# Antibody swaps against a ChsH2 C-terminal OB-fold domain-containing protein

The binder covers a surface of strands and loops on a ChsH2 C-terminal OB-fold domain-containing protein from Clostridiaceae. The strands present aromatic, aliphatic and small polar side chains, while the loops carry several acidic ones.

Target sequence: MNKKGEIFTYTIINVASEEFQDKVPYMVAVVKQGENKIFTRIDNYEEGKEVKIGMEVEFSRIDENGSKLYKFI

Starting antibody Fv: VH: QVQLQQPGAELVKPGASVKVSCKASGYDITFTYLYWVKQRPGQGLEWIGRIIPVIDETNYNQKFKGKATLTVDKSSSTAYMQLSSLTSEDSAVYYCAINLIPGTNNLRYWGQGTSVTVSS VL: DIVMTQSQKFMSTSVGDRVSVTCKASQNIGLLLAWYQQKPGQSPKALIYSAKKRYSGVPDRFTGSGSGTDFTLTISNVQSEDLAEYFCQQALDEPITFGAGTKLELK

Structure prediction before any mutation:
């Protein structure tokens, strides 16, 4: 669980569904951990952060839906 | 504006297959969960499965394994569900639906549905 | 599989009334419950997520409540356009499952 990974691909969502209206912009990404790929949200993305493929991330928390969120180190 | 467009109707023969399309606009289909739902009159709503296009991952309700196959063509922004070995029990309205937020199973946006009729 | 039970298949009401549609989960699902409205010939329309939160454009006369296993959709001041079928859906686990629906009819 507490494993580092890296951004494999991502997009920044600027038009939220109603569930996330307060949280735009937000980032969704595929996090690569060895051979595993996880599609999730990046918990500590802030507007204006320069994001590059290969940036390191680590496990952040499990949200109310049981989803495993990651964050930039 | 997020929209999902499906064909209105498909008439097919028993034993054949049908491929139902779901064309997305107003968002990037790659970074979604895309769901398929069956509705027969009086039978309510049944989840068939979902696909996560960016990682090419599917999960099927056990009831529909071997019956349904989910794919996405990212370049045309179109999801497909193929139903095989059709019987009268497959006659139903089939919806595609999406969720834009990973890890939530809220079917926020729905297509208009495709009525599949299997006639002998 | 998580079974979602809507014990009332039909409910009769009049314009202006307050009506409550109930939904019971076979196990604790926390707040992970959605409500949908479906009118004849139309696709389902999302109303409520996370048990209590309305989507944009959903009138505030629709109120979701409950947690755990027991959930309620309350429609205050029922309007004629609210005459539809209502489905609950658990959002906790795959396979995603729905209640059988409750059809709201005029008296």
């Amino acid at each position: 669980m507490n494993k580092k990974g890296e951004i494999f691909t991502y997009t920044i969502i600027n038009v939220a569904s109603e569930e996330f209206q307060d949280k735009v912009p937000y980032m969704v990404a595929v996090v690569k951990q060895g051979e595993n790929k996880i599609f999730t949200r990046i918990d500590n993305y802030e507007e204006g952060k320069e994001v590059k493929i290969g940036m390191e991330v680590e496990f952040s928390r499990i949200d109310e839906n049981g989803s495993k969120l990651y964050k930039f180190i | 504006q997020v929209q999902l467009q499906q064909p209105g109707a498909e008439l097919v023969k028993p034993g054949a297959s049908v491929k139902v399309s779901c064309k997305a606009s107003g968002y990037d289909i790659t970074f979604t969960y895309l769901y398929w739902v069956k509705q027969r009159p009086g039978q309510g709503l049944e989840w068939i499965g979902r696909i996560i296009p960016v990682i090419d991952e599917t999960n099927y309700n056990q009831k529909f394994k071997g019956k349904a196959t989910l794919t996405v063509d990212k370049s045309s922004s179109t999801a497909y569900m193929q139903l095989s070995s059709l019987t009268s029990e497959d006659s139903a309205v089939y919806y595609c639906a999406i969720n834009l937020i990973p890890g939530t199973n809220n079917l926020r946006y729905w297509g208009q549905g495709t009525s599949v009729t299997v006639s002998s | 599989d998580i079974v979602m039970t809507q014990s009332q298949k039909f409910m009769s009401t009049s314009v202006g009334d307050r009506v409550s549609v109930t939904c019971k989960a076979s196990q604790n699902i926390g707040l992970l419950l959605a409500w949908y409205q479906q009118k004849p010939g139309q696709s389902p329309k999302a109303l409520i997520y996370s048990a209590k939160k309305r989507y944009s454009g959903v009138p505030d006369r629709f109120t979701g409540s409950g947690s755990g296993t027991d959930f309620t959709l309350t429609i205050s001041n029922v309007q004629s356009e609210d005459l539809a079928e209502y489905f609950c859906q658990q959002a906790l686990d795959e396979p995603i499952t729905f209640g059988a629906g409750t059809k709201l009819e005029l008296k």

Binder residues carry H: for the heavy chain or L: for the light chain, and target residues have no prefix. Numbering runs sequentially along each chain and follows no antibody scheme. All structures and binding outcomes here are computed predictions, not measurements.

## H:Y109V, L:Y55N and L:S56N

Together, H:Y109V, L:Y55N and L:S56N leave predicted affinity about the same. In CDR-L2, L:Y55 and L:S56 both rest against E18, whereas L:N55 loses contact and L:N56 only grazes it. H:V109 gives up faint contacts with S17 and E18, and the H:R108 salt bridge moves from E18 to E19. This acidic loop seems to accept more than one arrangement. The starting design is retained.

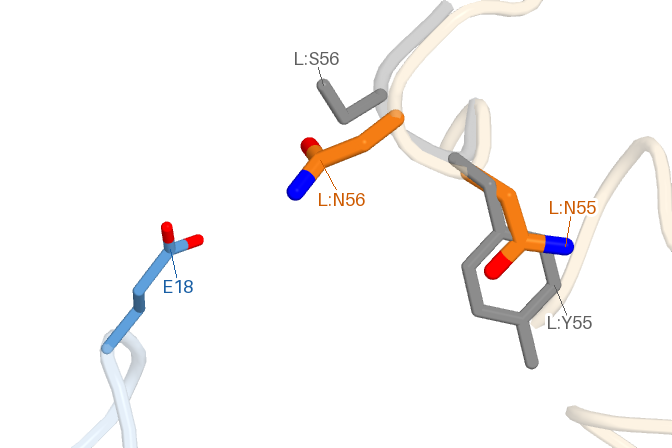
L:S56N and L:Y55N near E18, with the old binder laid onto the new pose, old side chains in gray, new ones in orange and target residues in blue. These views use one predicted model apiece and draw its polar contacts as dashes; the text follows the consensus of the predictions, so the two can differ.

## H:L100N and H:Y109H

The CDR-H3 swaps H:L100N and H:Y109H are computed to be neutral. H:L100 brushes Y26, while the polar asparagine brushes S17 instead. The histidine loses the tyrosine's marginal contacts with S17 and E18. Neither original residue is closely engaged, so there is probably little to lose. The swaps are not kept.

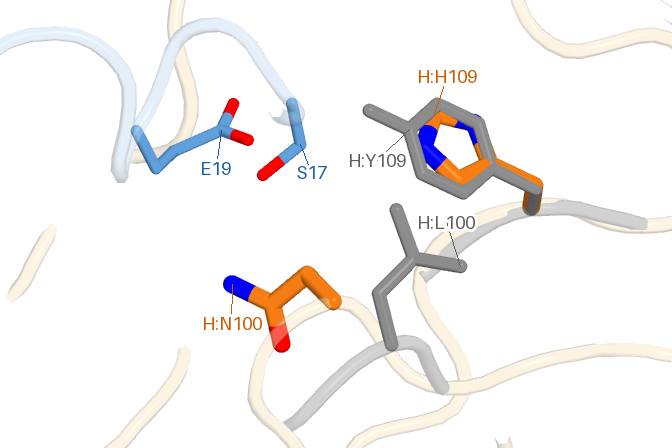
H:L100N and H:Y109H near S17 and E19, with the old binder superimposed on the new pose.

## H:N106Y and L:Y55M

The mutant with H:N106Y and L:Y55M comes out level in the prediction and is set aside. In CDR-H3, H:N106 skims E19, and the larger tyrosine lies against N65. Meanwhile, L:M55 trades packing with E18 for a light touch on E19. The gain and loss may cancel.

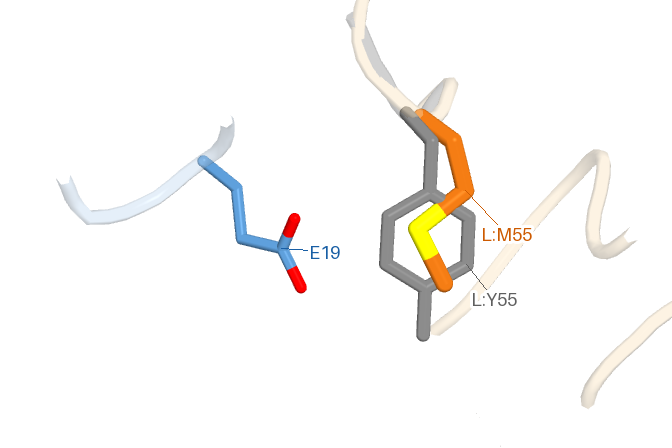
L:Y55M beside E19, with the old binder superimposed on the new pose.

## H:I55L and L:D93S

With H:I55L and L:D93S, the modelled interaction gets stronger. In CDR-H2, leucine covers the same hydrophobic strand residues as isoleucine, V30 and F39. Position L:93 in CDR-L3 has no lasting contact before or after. Elsewhere, L:Y49 gains a hydrogen bond to the E19 backbone. Leucine's branching may fit better, or removing a negative charge may suit an acidic surface, but the effects cannot be separated. This mutant becomes the best design so far.

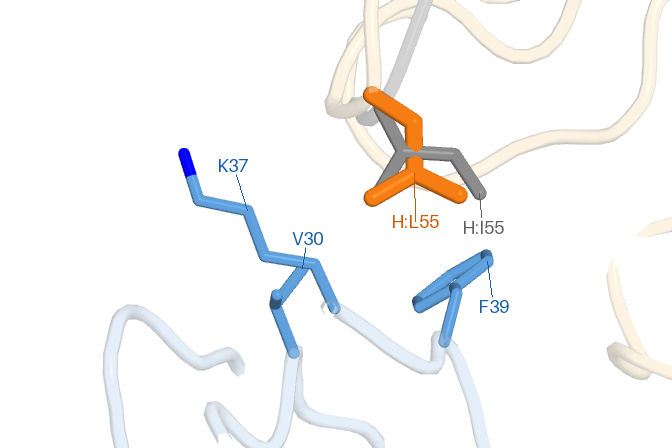
H:I55L with V30, K37 and F39.

## H:F31L, H:I101V and L:S56R

Combining H:F31L, H:I101V and L:S56R makes little difference to predicted affinity. In CDR-H1, H:F31 spans T9, Y10, T11, V28 and F39, but leucine reaches only T11. H:V101 keeps F20 and loses Y26, while L:R56 adds a salt bridge to E18.

The pose shifts, bringing H:L55 against I38 and letting H:Y33 bond to the F39 backbone, while hydrogen bonds to E19 disappear. The new contacts may offset the reduced packing. None of the swaps is carried forward.

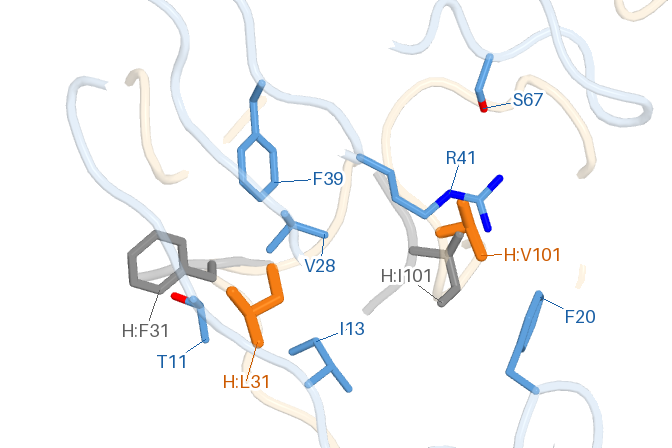
H:F31L and H:I101V amid target residues including T11, F20, V28 and F39.

## H:F31Y, H:Y33V and L:Y49N

H:F31Y, H:Y33V and L:Y49N are jointly expected neither to help nor to hurt. H:Y31 preserves most of the ring's packing, losing V28 but adding a hydrogen bond to T9. H:V33 no longer reaches F39, and framework residue L:N49 loses the bond to the E19 backbone. A new backbone hydrogen bond from H:G103 to N65 may partly compensate. The best design so far is unchanged.

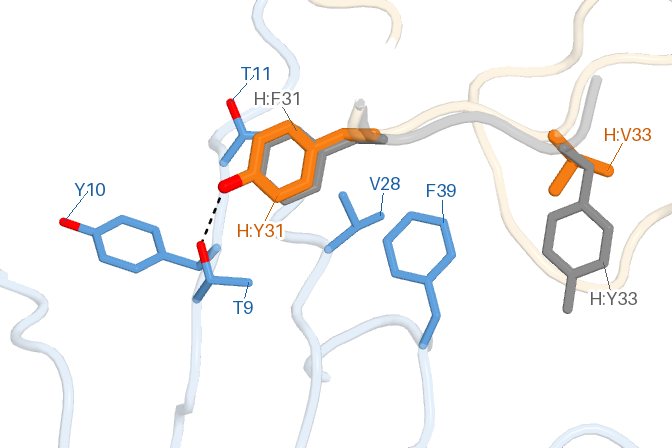
H:F31Y and H:Y33V with T9, Y10, T11, V28 and F39.

## H:F31W and L:I96L

The pair H:F31W and L:I96L is expected to enhance affinity, and both swaps are kept. Tryptophan meets the same residues as phenylalanine: T9, Y10, T11, V28 and F39. Position L:96 in CDR-L3 stays off the target. Hydrogen bonds form from the H:P102 backbone to S67 and from L:S50 to N65, while those from H:N106 and L:Y49 to E19 are lost. The broader ring plausibly covers the strands more fully, although an indirect effect of L:I96L cannot be excluded.

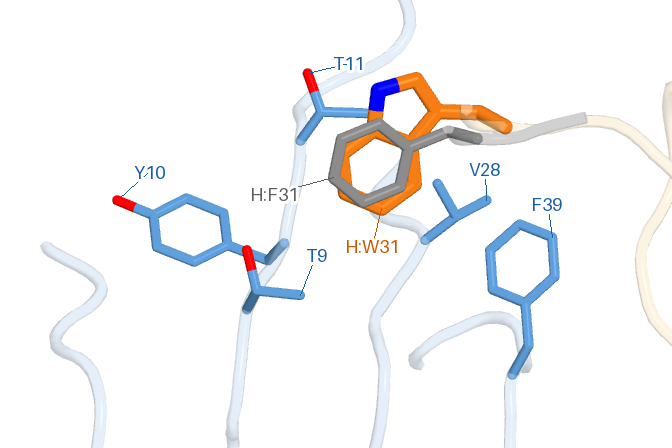
H:F31W with T9, Y10, T11, V28 and F39.

## H:W31K and H:T32I

The CDR-H1 mutant carrying H:W31K and H:T32I comes out behind in the prediction and is dropped. Lysine retains only T11 from the tryptophan's footprint, and H:I32 remains at the fringe of F39, as threonine does. H:P102 loses T40 and its bond to S67, and H:R108 loses its E18 salt bridge. Despite some new backbone hydrogen bonds elsewhere, a flexible, charged chain appears to be a poor substitute for a broad ring on these strands.

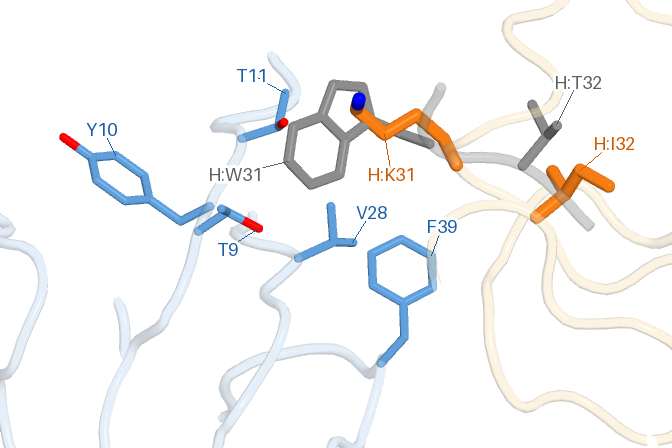
H:W31K and H:T32I with T9, Y10, T11, V28 and F39.

## H:W31F, H:V54L and H:L55M

With H:W31F, H:V54L and H:L55M, the modelled interaction gets much weaker. Beforehand, H:V54 and H:L55 sit against V30 and F39, with H:L55 also reaching K37. The mutant cannot be placed reliably, so its contacts are unknown. Phenylalanine at H:31 supports a defined pose in earlier designs, which casts suspicion on the longer CDR-H2 side chains without proving them responsible. All three swaps are discarded.

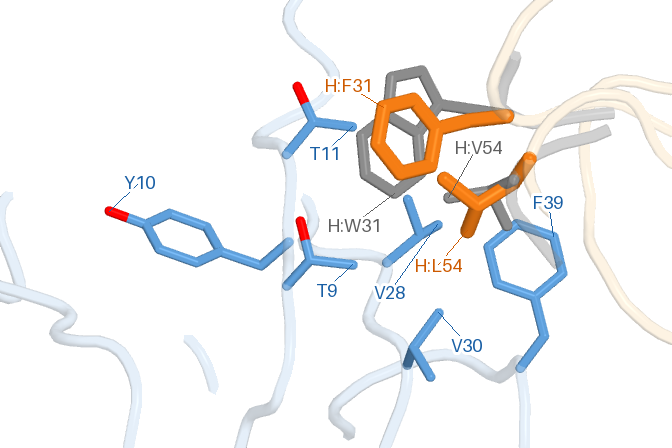
H:W31F and H:V54L with T9, Y10, T11, V28, V30 and F39.

## H:V54F, H:G103N and L:Y49S

The set H:V54F, H:G103N and L:Y49S is computed to be strongly unfavorable and is not kept. In the best design so far, H:V54 meets V30 and F39, H:G103 skirts G66 and S67, and L:Y49 leans on E19. No trustworthy pose emerges for the mutant. Crowding at H:54, lost glycine flexibility in CDR-H3 and removal of the L:49 ring are all possible causes.

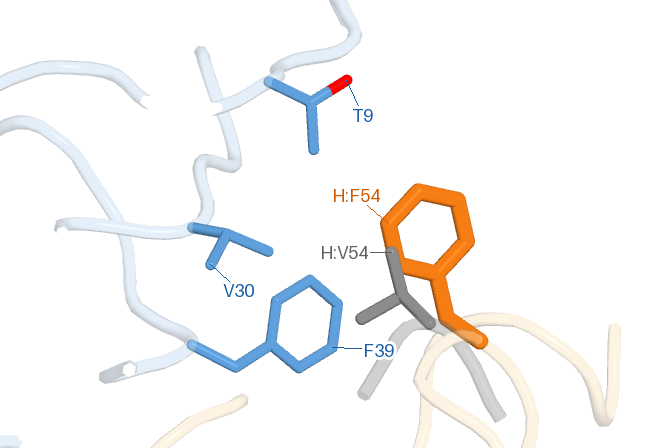
H:V54F with T9, V30 and F39.

## H:Y27R, H:G103A and H:Y109M

Predicted affinity holds roughly steady with H:Y27R, H:G103A and H:Y109M. Arginine at H:27 in CDR-H1 stays peripheral, like the tyrosine, and H:M109 loses contact with S17. H:A103 gains a backbone hydrogen bond to S67, while neighbouring H:P102 exchanges F39 and T40 for F20 and Y26. The loop seems to accommodate a methyl group by redistributing its contacts. These swaps are left behind.

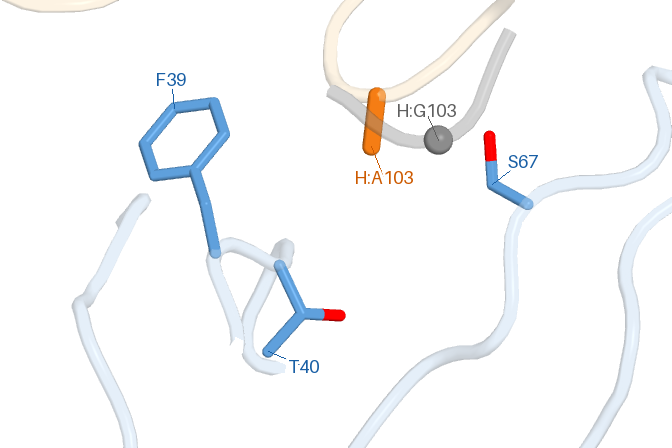
H:G103A with F39, T40 and S67.

## H:Y33F, H:L55F and H:P102A

H:Y33F, H:L55F and H:P102A together are expected to reduce affinity sharply. All three original residues contact F39, and H:P102 also lies against V28 and T40 and bonds to S67 through its backbone. The mutant's placement is too uncertain to read. Losing the rigid proline or adding bulk at H:55 could disrupt the cluster around F39, but no single swap can be blamed. The mutant is rejected.

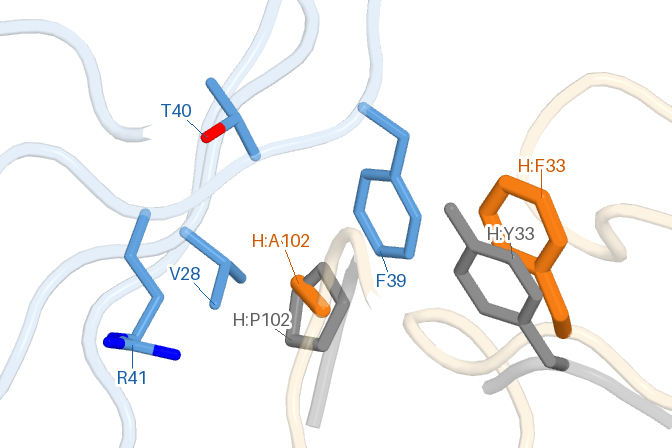
H:P102A and H:Y33F with V28, F39, T40 and R41.

## H:I52G, H:I101T and H:Y109N

The mutant with H:I52G, H:I101T and H:Y109N falls far behind in the prediction and is discarded. Before the swaps, H:I52 in CDR-H2 touches F39, H:I101 touches F20 and H:Y109 touches S17. The model settles on no dependable arrangement afterwards. A reasonable inference is that glycine and threonine remove too much hydrophobic cover from the target's phenylalanines.

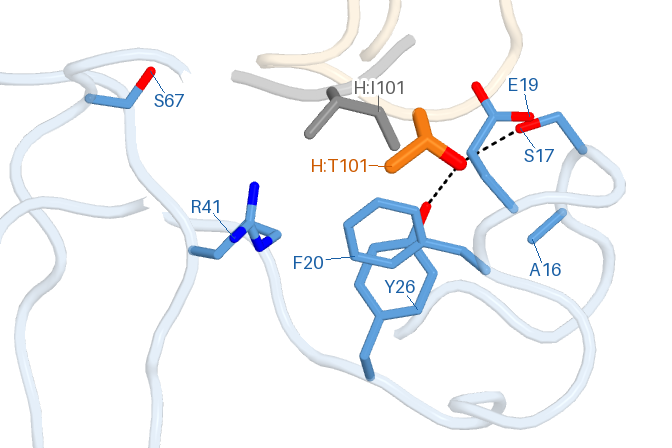
H:I101T amid target residues including E19, F20, Y26 and R41.

## H:Y33S and H:R108D

Introducing H:Y33S and H:R108D is expected to hurt, and neither is adopted here. Serine loses the tyrosine's contact with F39. In CDR-H3, H:R108 forms salt bridges with E18 and E19, whereas aspartate finds no stable partner, and L:Y49 also leaves E19. Reversing the charge beside these glutamates, with little new packing in return, may explain the result, though the lost ring could contribute.

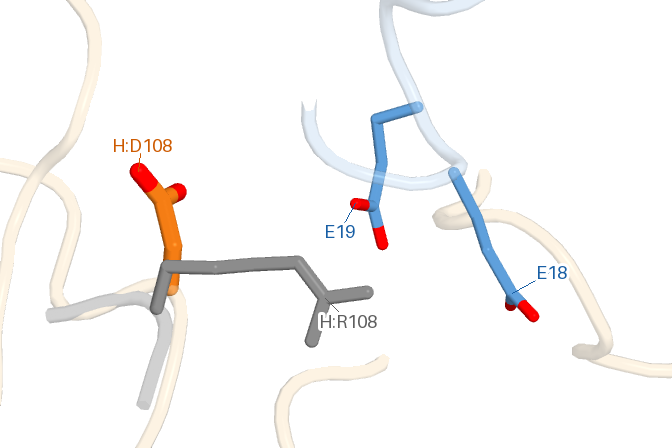
H:R108D with E18 and E19.

## H:I101L, H:T104S and H:N105G

The CDR-H3 swaps H:I101L, H:T104S and H:N105G are computed to be favorable. Leucine keeps F20 and adds Y26. H:S104 replaces threonine's packing against N65 with a backbone hydrogen bond to S67, and H:105 remains out of contact. L:S50 and L:K53 now engage E64, although H:R108 loses its E18 salt bridge. Smaller residues may let the loop settle while leucine bridges the aromatic rings. All three swaps enter the best design so far.

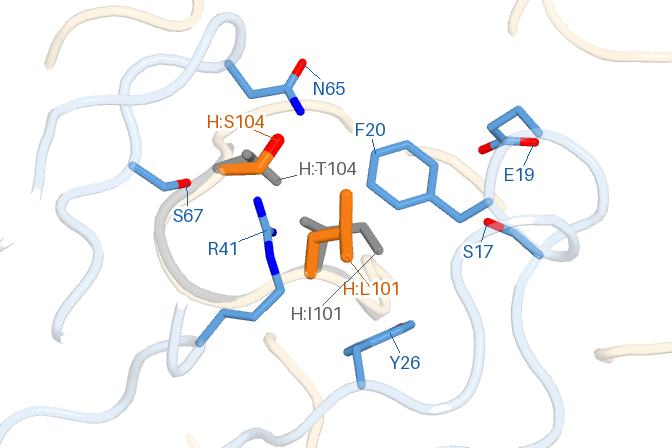
H:I101L and H:T104S amid target residues including F20, Y26, N65 and S67.

## H:T32S, H:R108D and H:Y109F

The combination of H:T32S, H:R108D and H:Y109F comes out ahead in the prediction and is carried forward. H:D108 gives up the E19 salt bridge and rests against F20. H:F109 keeps S17 and extends to E19 and F20, while H:S32, like threonine, only grazes F39. The heavy-chain N-terminus also joins in: H:Q1 and the H:V2 backbone hydrogen-bond to S17, and H:V2 meets V15.

H:R108D thus appears in both a predicted loss and a predicted gain. Its effect probably depends on its neighbours, and here broader packing may outweigh the missing salt bridge.

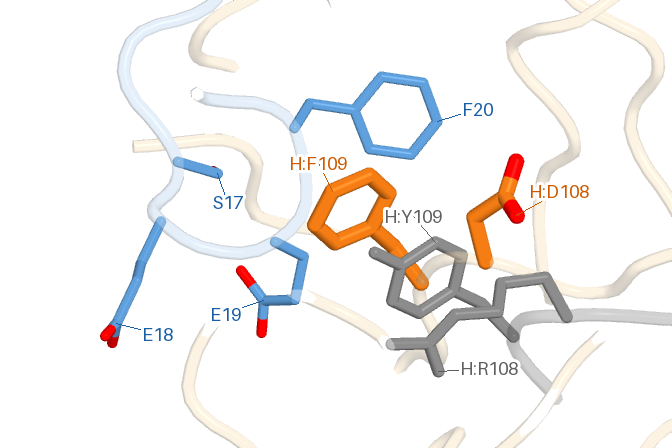
H:Y109F and H:R108D with S17, E18, E19 and F20.

## H:Y33S, H:T58I and L:L33V

The modelled interaction is essentially unchanged by H:Y33S, H:T58I and L:L33V, which are not kept. Serine again loses F39, while H:58 in CDR-H2 and L:33 in CDR-L1 make no persistent contact in either form. The H:Y33 ring therefore looks dispensable in this background, perhaps because other residues still surround F39.

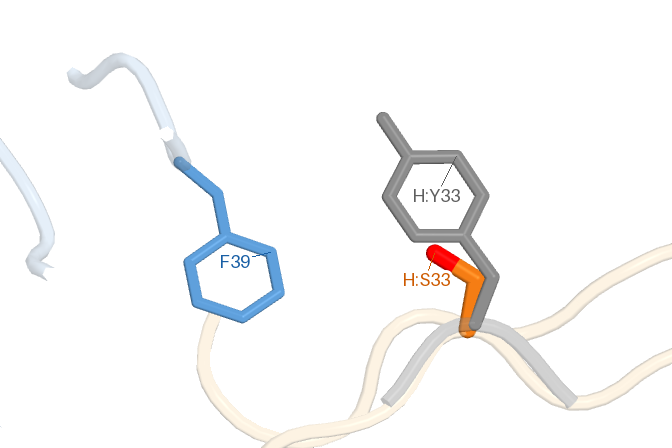
H:Y33S beside F39.

## H:T58I and L:K53N

H:T58I with L:K53N is computed to be about neutral, so the best design so far stands. H:58 remains away from the target. In CDR-L2, L:K53 lies along E64 and forms a salt bridge with it, whereas asparagine scarcely reaches it. That ion pair apparently adds little, as is common when water competes for the charges.

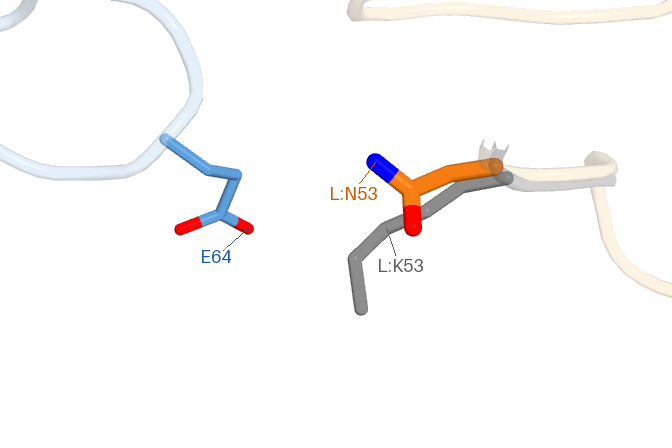
L:K53N beside E64.

## The overall best design

The overall best design carries H:F31W, H:T32S, H:I55L, H:I101L, H:T104S, H:N105G, H:R108D, H:Y109F, L:D93S and L:I96L. It comes out far ahead of the start in the prediction, and its interface is modelled with confidence.

Final sequence: VH: QVQLQQPGAELVKPGASVKVSCKASGYDITWSYLYWVKQRPGQGLEWIGRIIPVLDETNYNQKFKGKATLTVDKSSSTAYMQLSSLTSEDSAVYYCAINLLPGSGNLDFWGQGTSVTVSS VL: DIVMTQSQKFMSTSVGDRVSVTCKASQNIGLLLAWYQQKPGQSPKALIYSAKKRYSGVPDRFTGSGSGTDFTLTISNVQSEDLAEYFCQQALSEPLTFGAGTKLELK

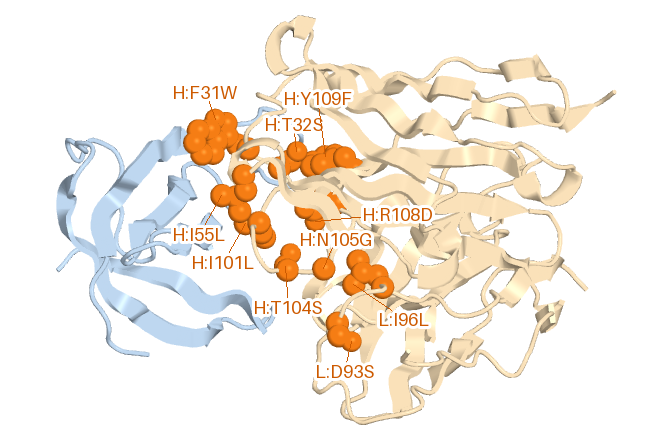
The whole final complex, with the target in pale blue, the binder in pale orange and side chains that differ from the start as orange spheres.

## What this target wants from a binder

On the strands, the predictions favor hydrophobic cover centred on F39. A broad aromatic at H:31, tryptophan in the best design, spans T9 to T11, V28 and F39. Aliphatic H:I52, H:V54 and H:L55 close around F39 and V30, and H:P102 completes the cluster.

Around the loops, they favor leucine at H:101 against F20 and Y26, phenylalanine at H:109 against S17, E19 and F20, and small residues from H:103 to H:105, where the backbone can bond to S67. Salt bridges to E18, E19 and E64 appear replaceable or optional.

The predictions argue against lysine at H:31, enlarging H:54 or H:55, removing H:P102, stripping hydrophobic bulk from H:52 and H:101 together, and reversing the charge at H:108 without compensating packing. Because every mutant combines swaps, each of these preferences is an inference.